User: What surface does this nanobody cover on its target, a Phage-Barnase-EndoU-ColicinE5/D-RelE like nuclease 3 domain-containing protein from Bacillota?

Target: MQIVGSLSENIINLFNLSYEKDSKILLTKDRKKHMLKHKNEFSDFEKTYSRIDEIIQNPDFVGMHPSGESIEFIKRLDETVLVAVRLNKNLNVKTMYVISETKLNNYVKSGRTKKIVL

Starting nanobody: QWQLVESGGGLVQAGGSLRLSCTASGFTFRINDMGWYRQTAGNEREWVAFIDSGGDTDYADSVKGRFTISRDNAKNTVYLQMNSLKPEDTAVYYCAAVQYEVTVVRYRMTKYWGQGTPVTVSS

In silico complex, binder last:
């Protein structure tokens, strides 16, 4: 089990979440096995996997899965990468995958995904 | 106003198939994210499937590989093809349209529901 980030006050307020400021986000070893199903989407999976903390802590975009079960952190790296974090008691990373620019643009238009302006 | 009408539910034997339909009116269907949920007595509605405005899909683990969501924007209709049905799929199935309200400081997601269509899967 690894801490890969925390929920900032800005994210908590934006989504009106019930978590405490700086609640820790966890990554378990079994989730890497799940993520390896997406390996061929990445030019360098291990490089991107090592940057999950960067994606969560300094995203370019954020959103919520329409089920309401997870927050989506998106960052443009070598590919545009989405990291999903479950809104459960422990705030666990669910998955990581590549999202096309067309799909990202559609999400921004629909409101599912919001650009972060620093 | 926003109206969603489900149809296609019924009684089916385990291993069988059903196709649910949901016809929408009173909003711009082609730009909305659409989904299917289901509910058994005494429980909260459970997410089943989602299709975004671009046609990309996602599924709950319990139905992945067996259910297929699709949309026909010309008919303002979303479909749920349910194959290899199991008794645990017995529920009232609801269509949902997802509306996002996003400002500088707020992100809100609101769901609009149909009346539901009951599905019973017998052994």
């Amino acid at each position: 089990m690894q801490i890969v980030g925390s929920l900032s006050e800005n994210i908590i307020n934006l989504f009106n979440l019930s978590y405490e400021k700086d609640s820790k986000i966890l990554l378990t070893k079994d989730r890497k096995k799940h993520m390896l199903k997406h390996k061929n989407e990445f030019s360098d999976f291990e490089k991107t996997y090592s940057r999950i903390d960067e994606i969560i802590q300094n995203p370019d975009f954020v959103g919520m899965h329409p089920s309401g079960e997870s927050i989506e952190f998106i960052k443009r790296l070598d590919e545009t990468v989405l990291v999903a974090v479950r809104l459960n008691k422990n705030l666990n990373v669910k998955t990581m995958y590549v999202i096309s620019e067309t799909k990202l643009n559609n999400y921004v238009k629909s409101g599912r995904t919001k650009k972060i302006v620093l | 106003q926003w109206q969603l009408v489900e149809s296609g539910g019924g009684l089916v034997q385990a291993g069988g198939s059903l196709r649910l339909s949901c016809t929408a009116s009173g909003f711009t269907f082609r730009i909305n994210d659409m989904g299917w949920y289901r509910q058994t007595a005494g429980n909260e509605r459970e997410w089943v499937a989602f299709i975004d405005s671009g046609g990309d899909t996602d599924y709950a683990d319990s139905v992945k590989g067996r259910f297929t969501i699709s949309r026909d924007n010309a008919k303002n209709t979303v479909y749920l093809q349910m194959n290899s049905l199991k008794p645990e799929d017995t529920a009232v199935y609801y269509c949902a349209a997802v509306q996002y309200e996003v400002t500088v400081v707020r992100y809100r997601m609101t769901k609009y529901w149909g009346q539901g269509t009951p599905v019973t899967v017998s052994s």

Reply: It covers the target's helical Leu14 and Phe15, a strand and loop from Gly63 to Ser67, and parts of the stretch from Lys103 to Lys114. None of these binders has been made or assayed, so structures and outcomes alike are predictions. Numbering is sequential along each chain, with no antibody scheme.

User: What does p.Asp58Glu do in the binder's CDR2?

Reply: It is predicted to bind more tightly and becomes the baseline. Glutamate keeps the hydrogen bond to target His65 and adds a salt bridge to Arg112, probably through its longer reach. That seems to outweigh losing binder Asp52's contacts with target Tyr107 and binder Asp56's salt bridge to Lys103.

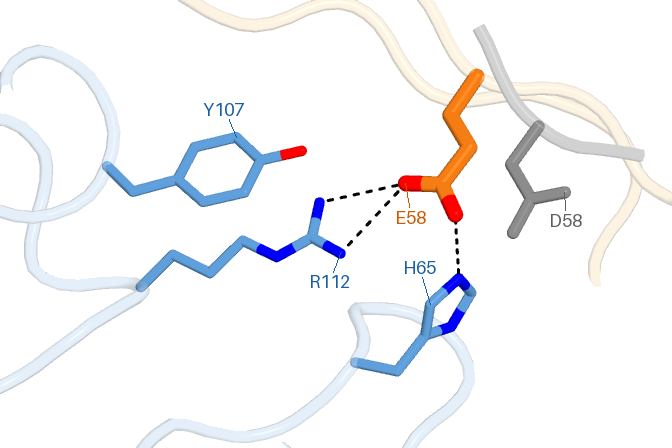
The p.Asp58Glu change, old side chain gray and new orange, with target His65, Tyr107 and Arg112 in blue. Here and below, any dashes link polar atoms that lie close in one sampled model; the text follows the consensus of the predictions, so the two can differ.

User: And p.Tyr107Phe, in the binder's CDR3?

Reply: It comes out behind in the prediction. The ring still lies against target Leu14 and Phe15, but the hydrogen bonds to the backbone of Met64 and Arg112 disappear, suggesting that the hydroxyl matters.

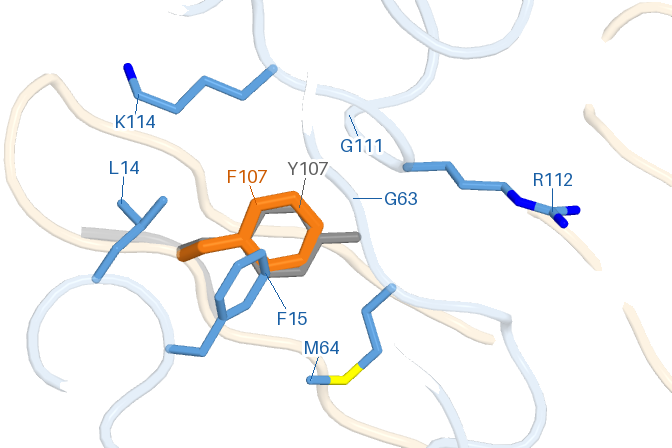
The p.Tyr107Phe change with target Leu14, Phe15, Met64 and Arg112.

User: How does p.Thr103Glu fare in CDR3?

Reply: It is predicted to bind more weakly. The backbone hydrogen bond to target Lys114 survives, but the acid forms no salt bridge, and binder Val102 loses touch with that lysine.

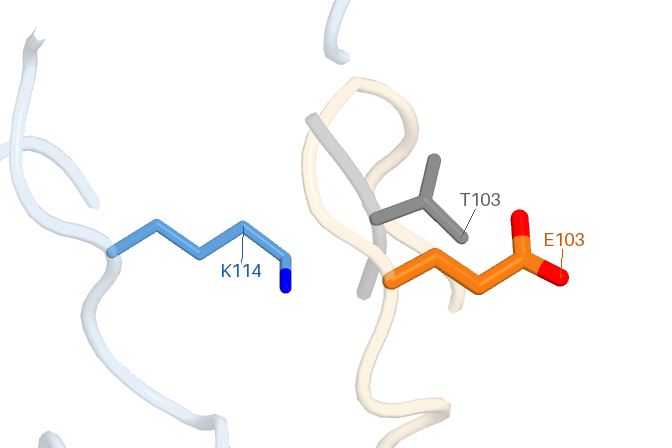
The p.Thr103Glu change beside target Lys114.

User: What about p.Tyr100Phe in the same loop?

Reply: It is predicted to be tolerated, with no clear gain, so the baseline keeps tyrosine. Either ring rests against target Gly111 and Arg112, so this hydroxyl appears dispensable.

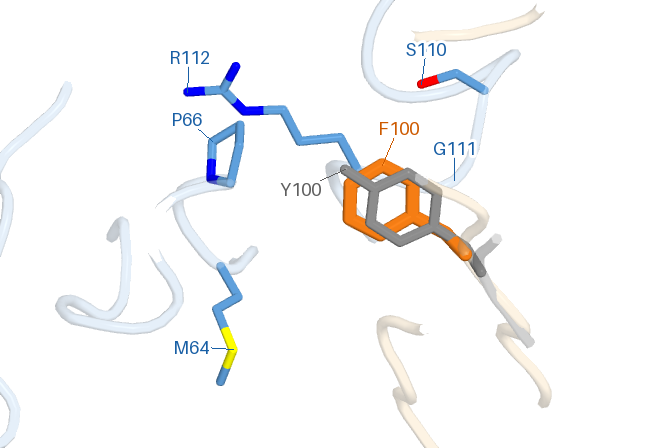
The p.Tyr100Phe change with target Ser110, Gly111 and Arg112.

User: What follows from p.Met109Val, further along CDR3?

Reply: This step is predicted to be severely damaging. Methionine lies against target Met64 and Pro66, whereas valine makes no lasting contact. Its short, branched side chain probably cannot span the gap.

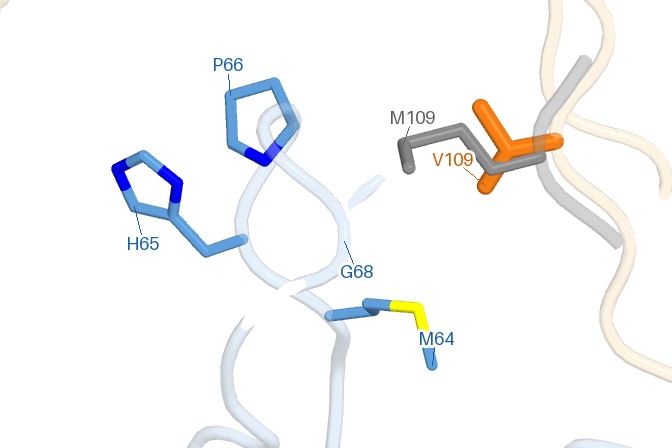
The p.Met109Val change with target Met64, His65 and Pro66.

User: And p.Gly54Phe in CDR2?

Reply: It comes out ahead in the prediction and joins Glu58 in the baseline. Glycine has no stable contact, while the ring meets Asn106 and Lys109 on a target helix. Lysine's hydrocarbon stem can accommodate an aromatic ring, which may explain the gain.

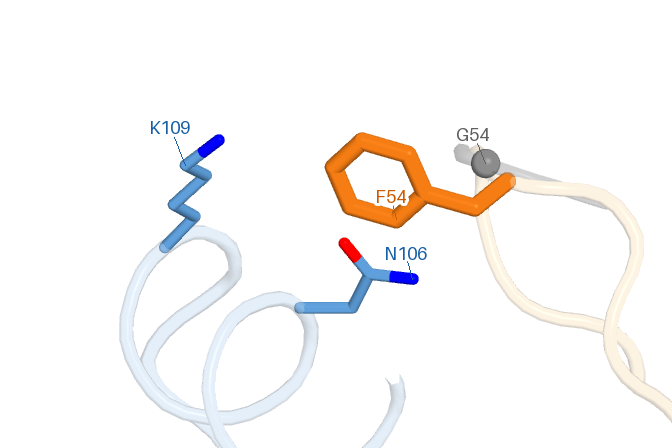
The p.Gly54Phe change with target Asn106 and Lys109.

User: What does p.Ser53Asp do next door?

Reply: It is predicted to bind much more weakly. Neither residue holds a target contact. Binder Lys111 loses its hydrogen bond to the backbone of target Pro66, but that hardly explains so large a drop.

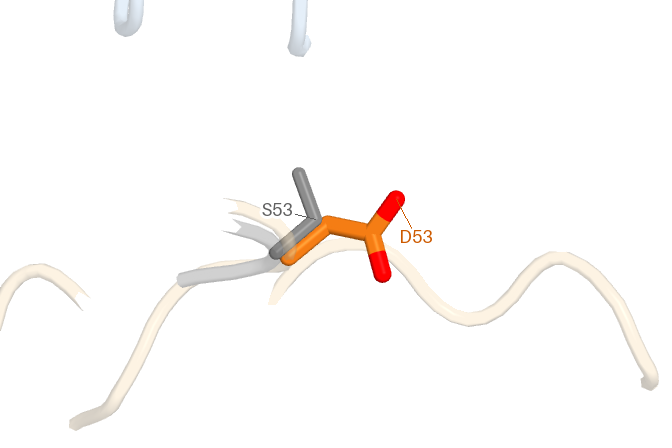
The p.Ser53Asp change, with no target residue near enough to draw.

User: How about p.Arg108Ser in CDR3?

Reply: The change is predicted to be damaging. Arginine hydrogen-bonds to the backbone of target Leu14 and leans against Asn16. Serine does neither, presumably because it is too short.

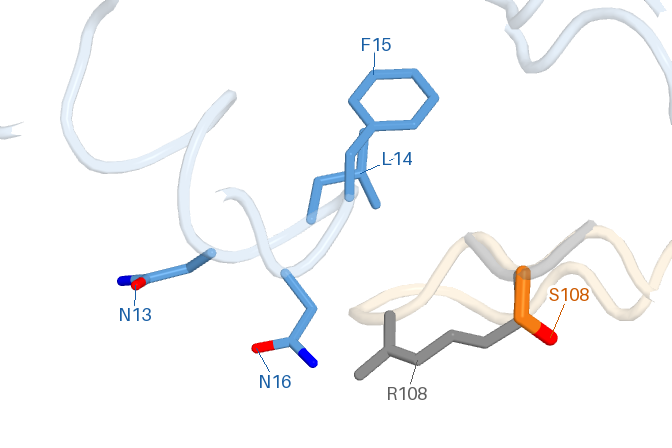
The p.Arg108Ser change with target Leu14 and Asn16.

User: What happens with p.Glu58Tyr?

Reply: It comes out far behind in the prediction. Tyrosine touches target His65 and hydrogen-bonds to target Tyr107 and Arg112, but gives up the His65 hydrogen bond and the Arg112 salt bridge. Binder Tyr37 and Lys111 also lose their bonds to target Pro66. A bulky neutral ring seems a poor substitute for the acid.

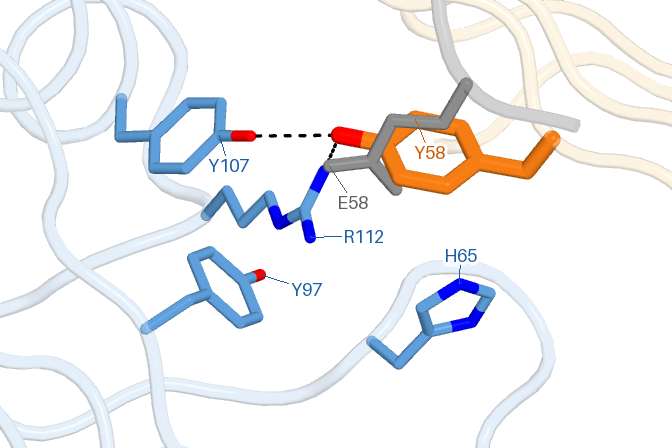
The p.Glu58Tyr change with target His65, Tyr107 and Arg112.

User: And p.Thr103Arg?

Reply: Weaker binding is predicted. The backbone hydrogen bond to target Lys114 goes, as do binder Val102's contacts with Gly111 and Lys114. New contacts elsewhere in CDR3 apparently fail to compensate, and neither charge improves on threonine.

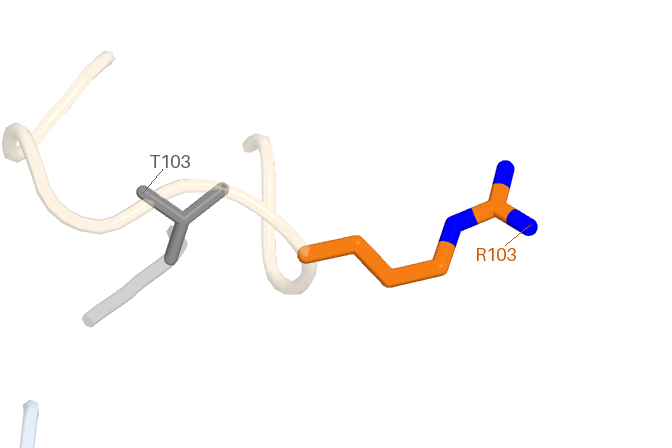
The p.Thr103Arg change, with the old binder overlaid on the new pose and no target residue near enough to draw.

User: What does p.Val98Ile do near the start of CDR3?

Reply: It is predicted to be advantageous and enters the baseline alongside Phe54 and Glu58. Valine has no persistent contact, while isoleucine grazes target Pro66, and binder Met109 gains contact with His65. The extra carbon may help mainly by settling its neighbours.

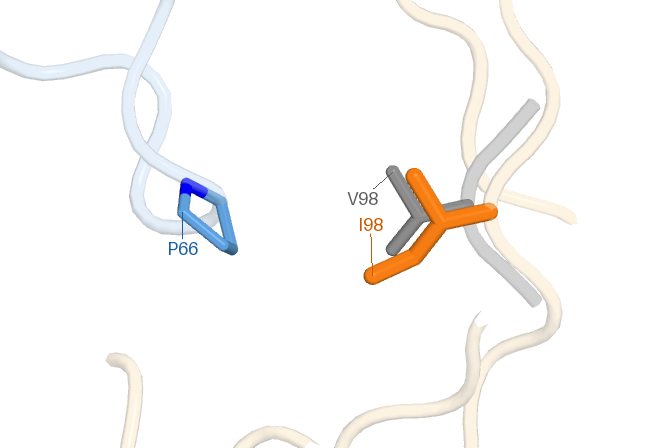
The p.Val98Ile change beside target Pro66.

User: How does p.Asn32Asp fare in CDR1?

Reply: It comes out behind in the prediction. Aspartate gains a contact with target Ser110, but binder Arg108 lets go of Leu14 and Asn16, and binder Met109 of His65. The cost may therefore be indirect.

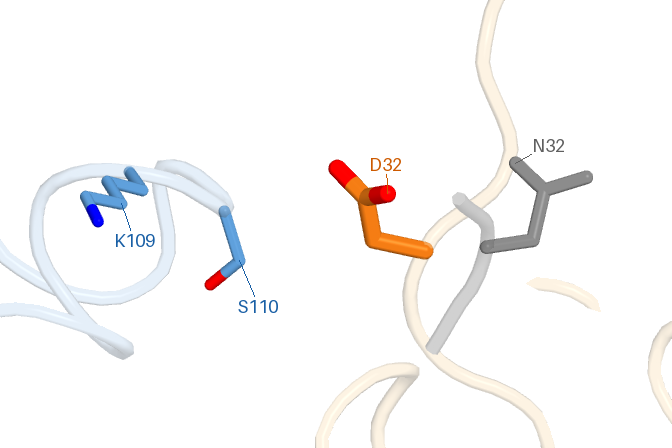
The p.Asn32Asp change with target Lys109 and Ser110.

User: What about p.Tyr107Asp in the binder?

Reply: It is predicted to be severely damaging. The binder cannot be placed reliably, so its new contacts are unknown. Plausibly, a small charged group is ill suited to the greasy surface of target Leu14, Phe15 and Met64 that tyrosine covers.

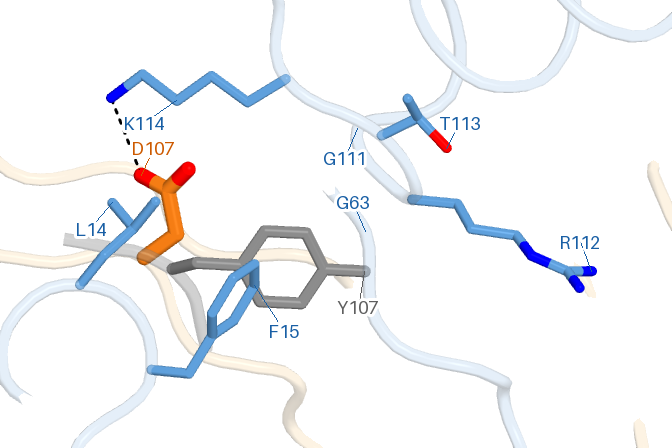
The p.Tyr107Asp change with target Leu14, Phe15 and Arg112.

User: And p.Ser53Asp on the current baseline?

Reply: It is predicted to bind more weakly. Again neither residue engages the target, though here binder Arg108 loses its hold on target Leu14 and Asn16. The contacts offer no direct explanation.

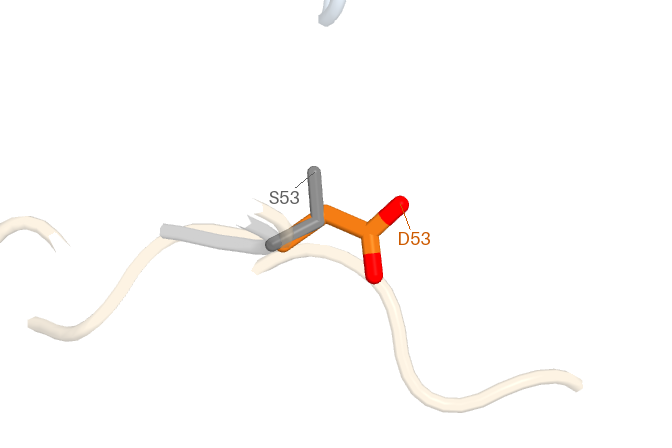
The p.Ser53Asp change, with no target residue within drawing range.

User: What does the reversal p.Glu58Asp do?

Reply: This step comes out behind in the prediction. The hydrogen bond to target His65 stays but the Arg112 salt bridge goes, supporting the idea that the acid needs glutamate's length.

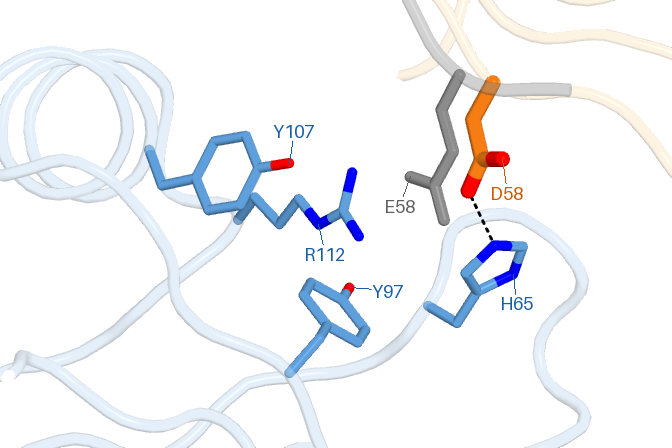
The p.Glu58Asp change with target His65, Tyr107 and Arg112.

User: How about p.Tyr107Asn in the binder?

Reply: Much weaker binding is predicted. Asparagine keeps the backbone pairing with target Leu14 and bonds to the backbone of Gly111, but loses Gly63, Met64 and Arg112. It is probably too small and polar to replace the ring.

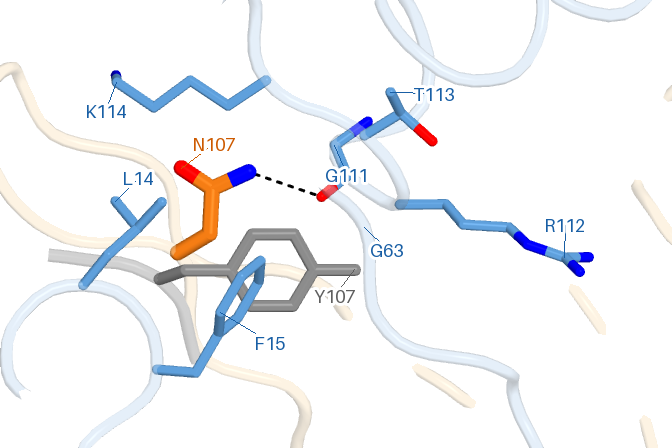
The p.Tyr107Asn change with target Leu14, Phe15, Gly111 and Lys114.

User: And p.Val104Ala in CDR3?

Reply: It comes out about level in the prediction, and the baseline keeps valine. Valine only brushes target Leu14 and Lys114, and alanine still skims the latter, so there seems little to lose.

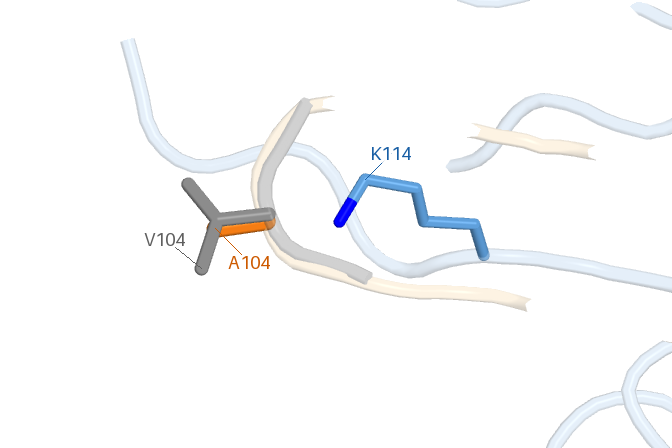
The p.Val104Ala change beside target Lys114.

User: What happens with p.Tyr107Met in the binder?

Reply: It is predicted to be damaging. Methionine retains target Leu14 and Phe15 and reaches Thr113 and Lys114, but lacks tyrosine's hydrogen bonds to Met64 and Arg112. As with phenylalanine, hydrophobic bulk seems to do only part of the job.

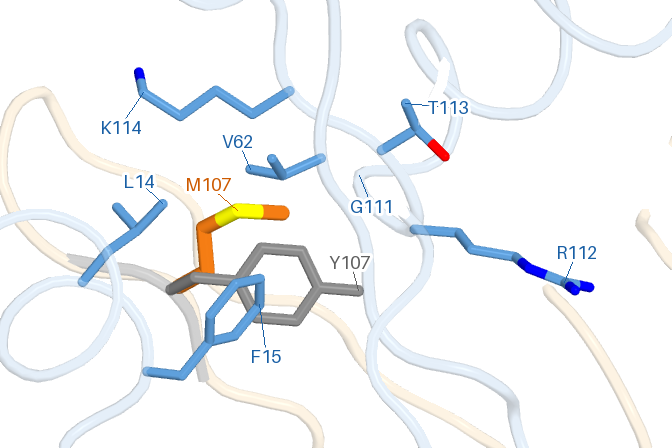
The p.Tyr107Met change with target Leu14, Phe15, Thr113 and Lys114.

User: Which design is best overall?

Reply: The one carrying p.Gly54Phe/p.Asp58Glu/p.Val98Ile, which is predicted to bind much more tightly than the start and has a confidently modelled interface.

Its sequence: QWQLVESGGGLVQAGGSLRLSCTASGFTFRINDMGWYRQTAGNEREWVAFIDSFGDTEYADSVKGRFTISRDNAKNTVYLQMNSLKPEDTAVYYCAAIQYEVTVVRYRMTKYWGQGTPVTVSS

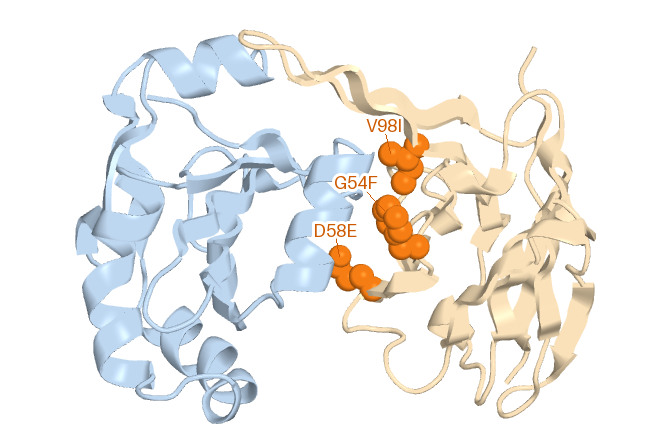
The final complex, target pale blue and binder pale orange, with side chains that differ from the start as orange spheres.

User: What does this target want from a binder?

Reply: In the binder's CDR3, the predictions favor tyrosine at 107, covering target Leu14 and Phe15 while bonding to the backbone of Met64 and Arg112. They also favor a long hydrophobic methionine at 109 against target Met64 to Pro66, arginine at 108 reaching target Leu14 and Asn16, threonine at 103 beside target Lys114, and isoleucine at 98. In CDR2, they favor glutamate at 58 for target His65 and Arg112, and phenylalanine at 54 against target Asn106 and Lys109.

Binder positions 100 and 104 tolerate modest trimming. The predictions argue against small polar residues at 107, shorter side chains at 58, 108 or 109, tyrosine at 58, either charge at 103, and aspartate at 32 or 53.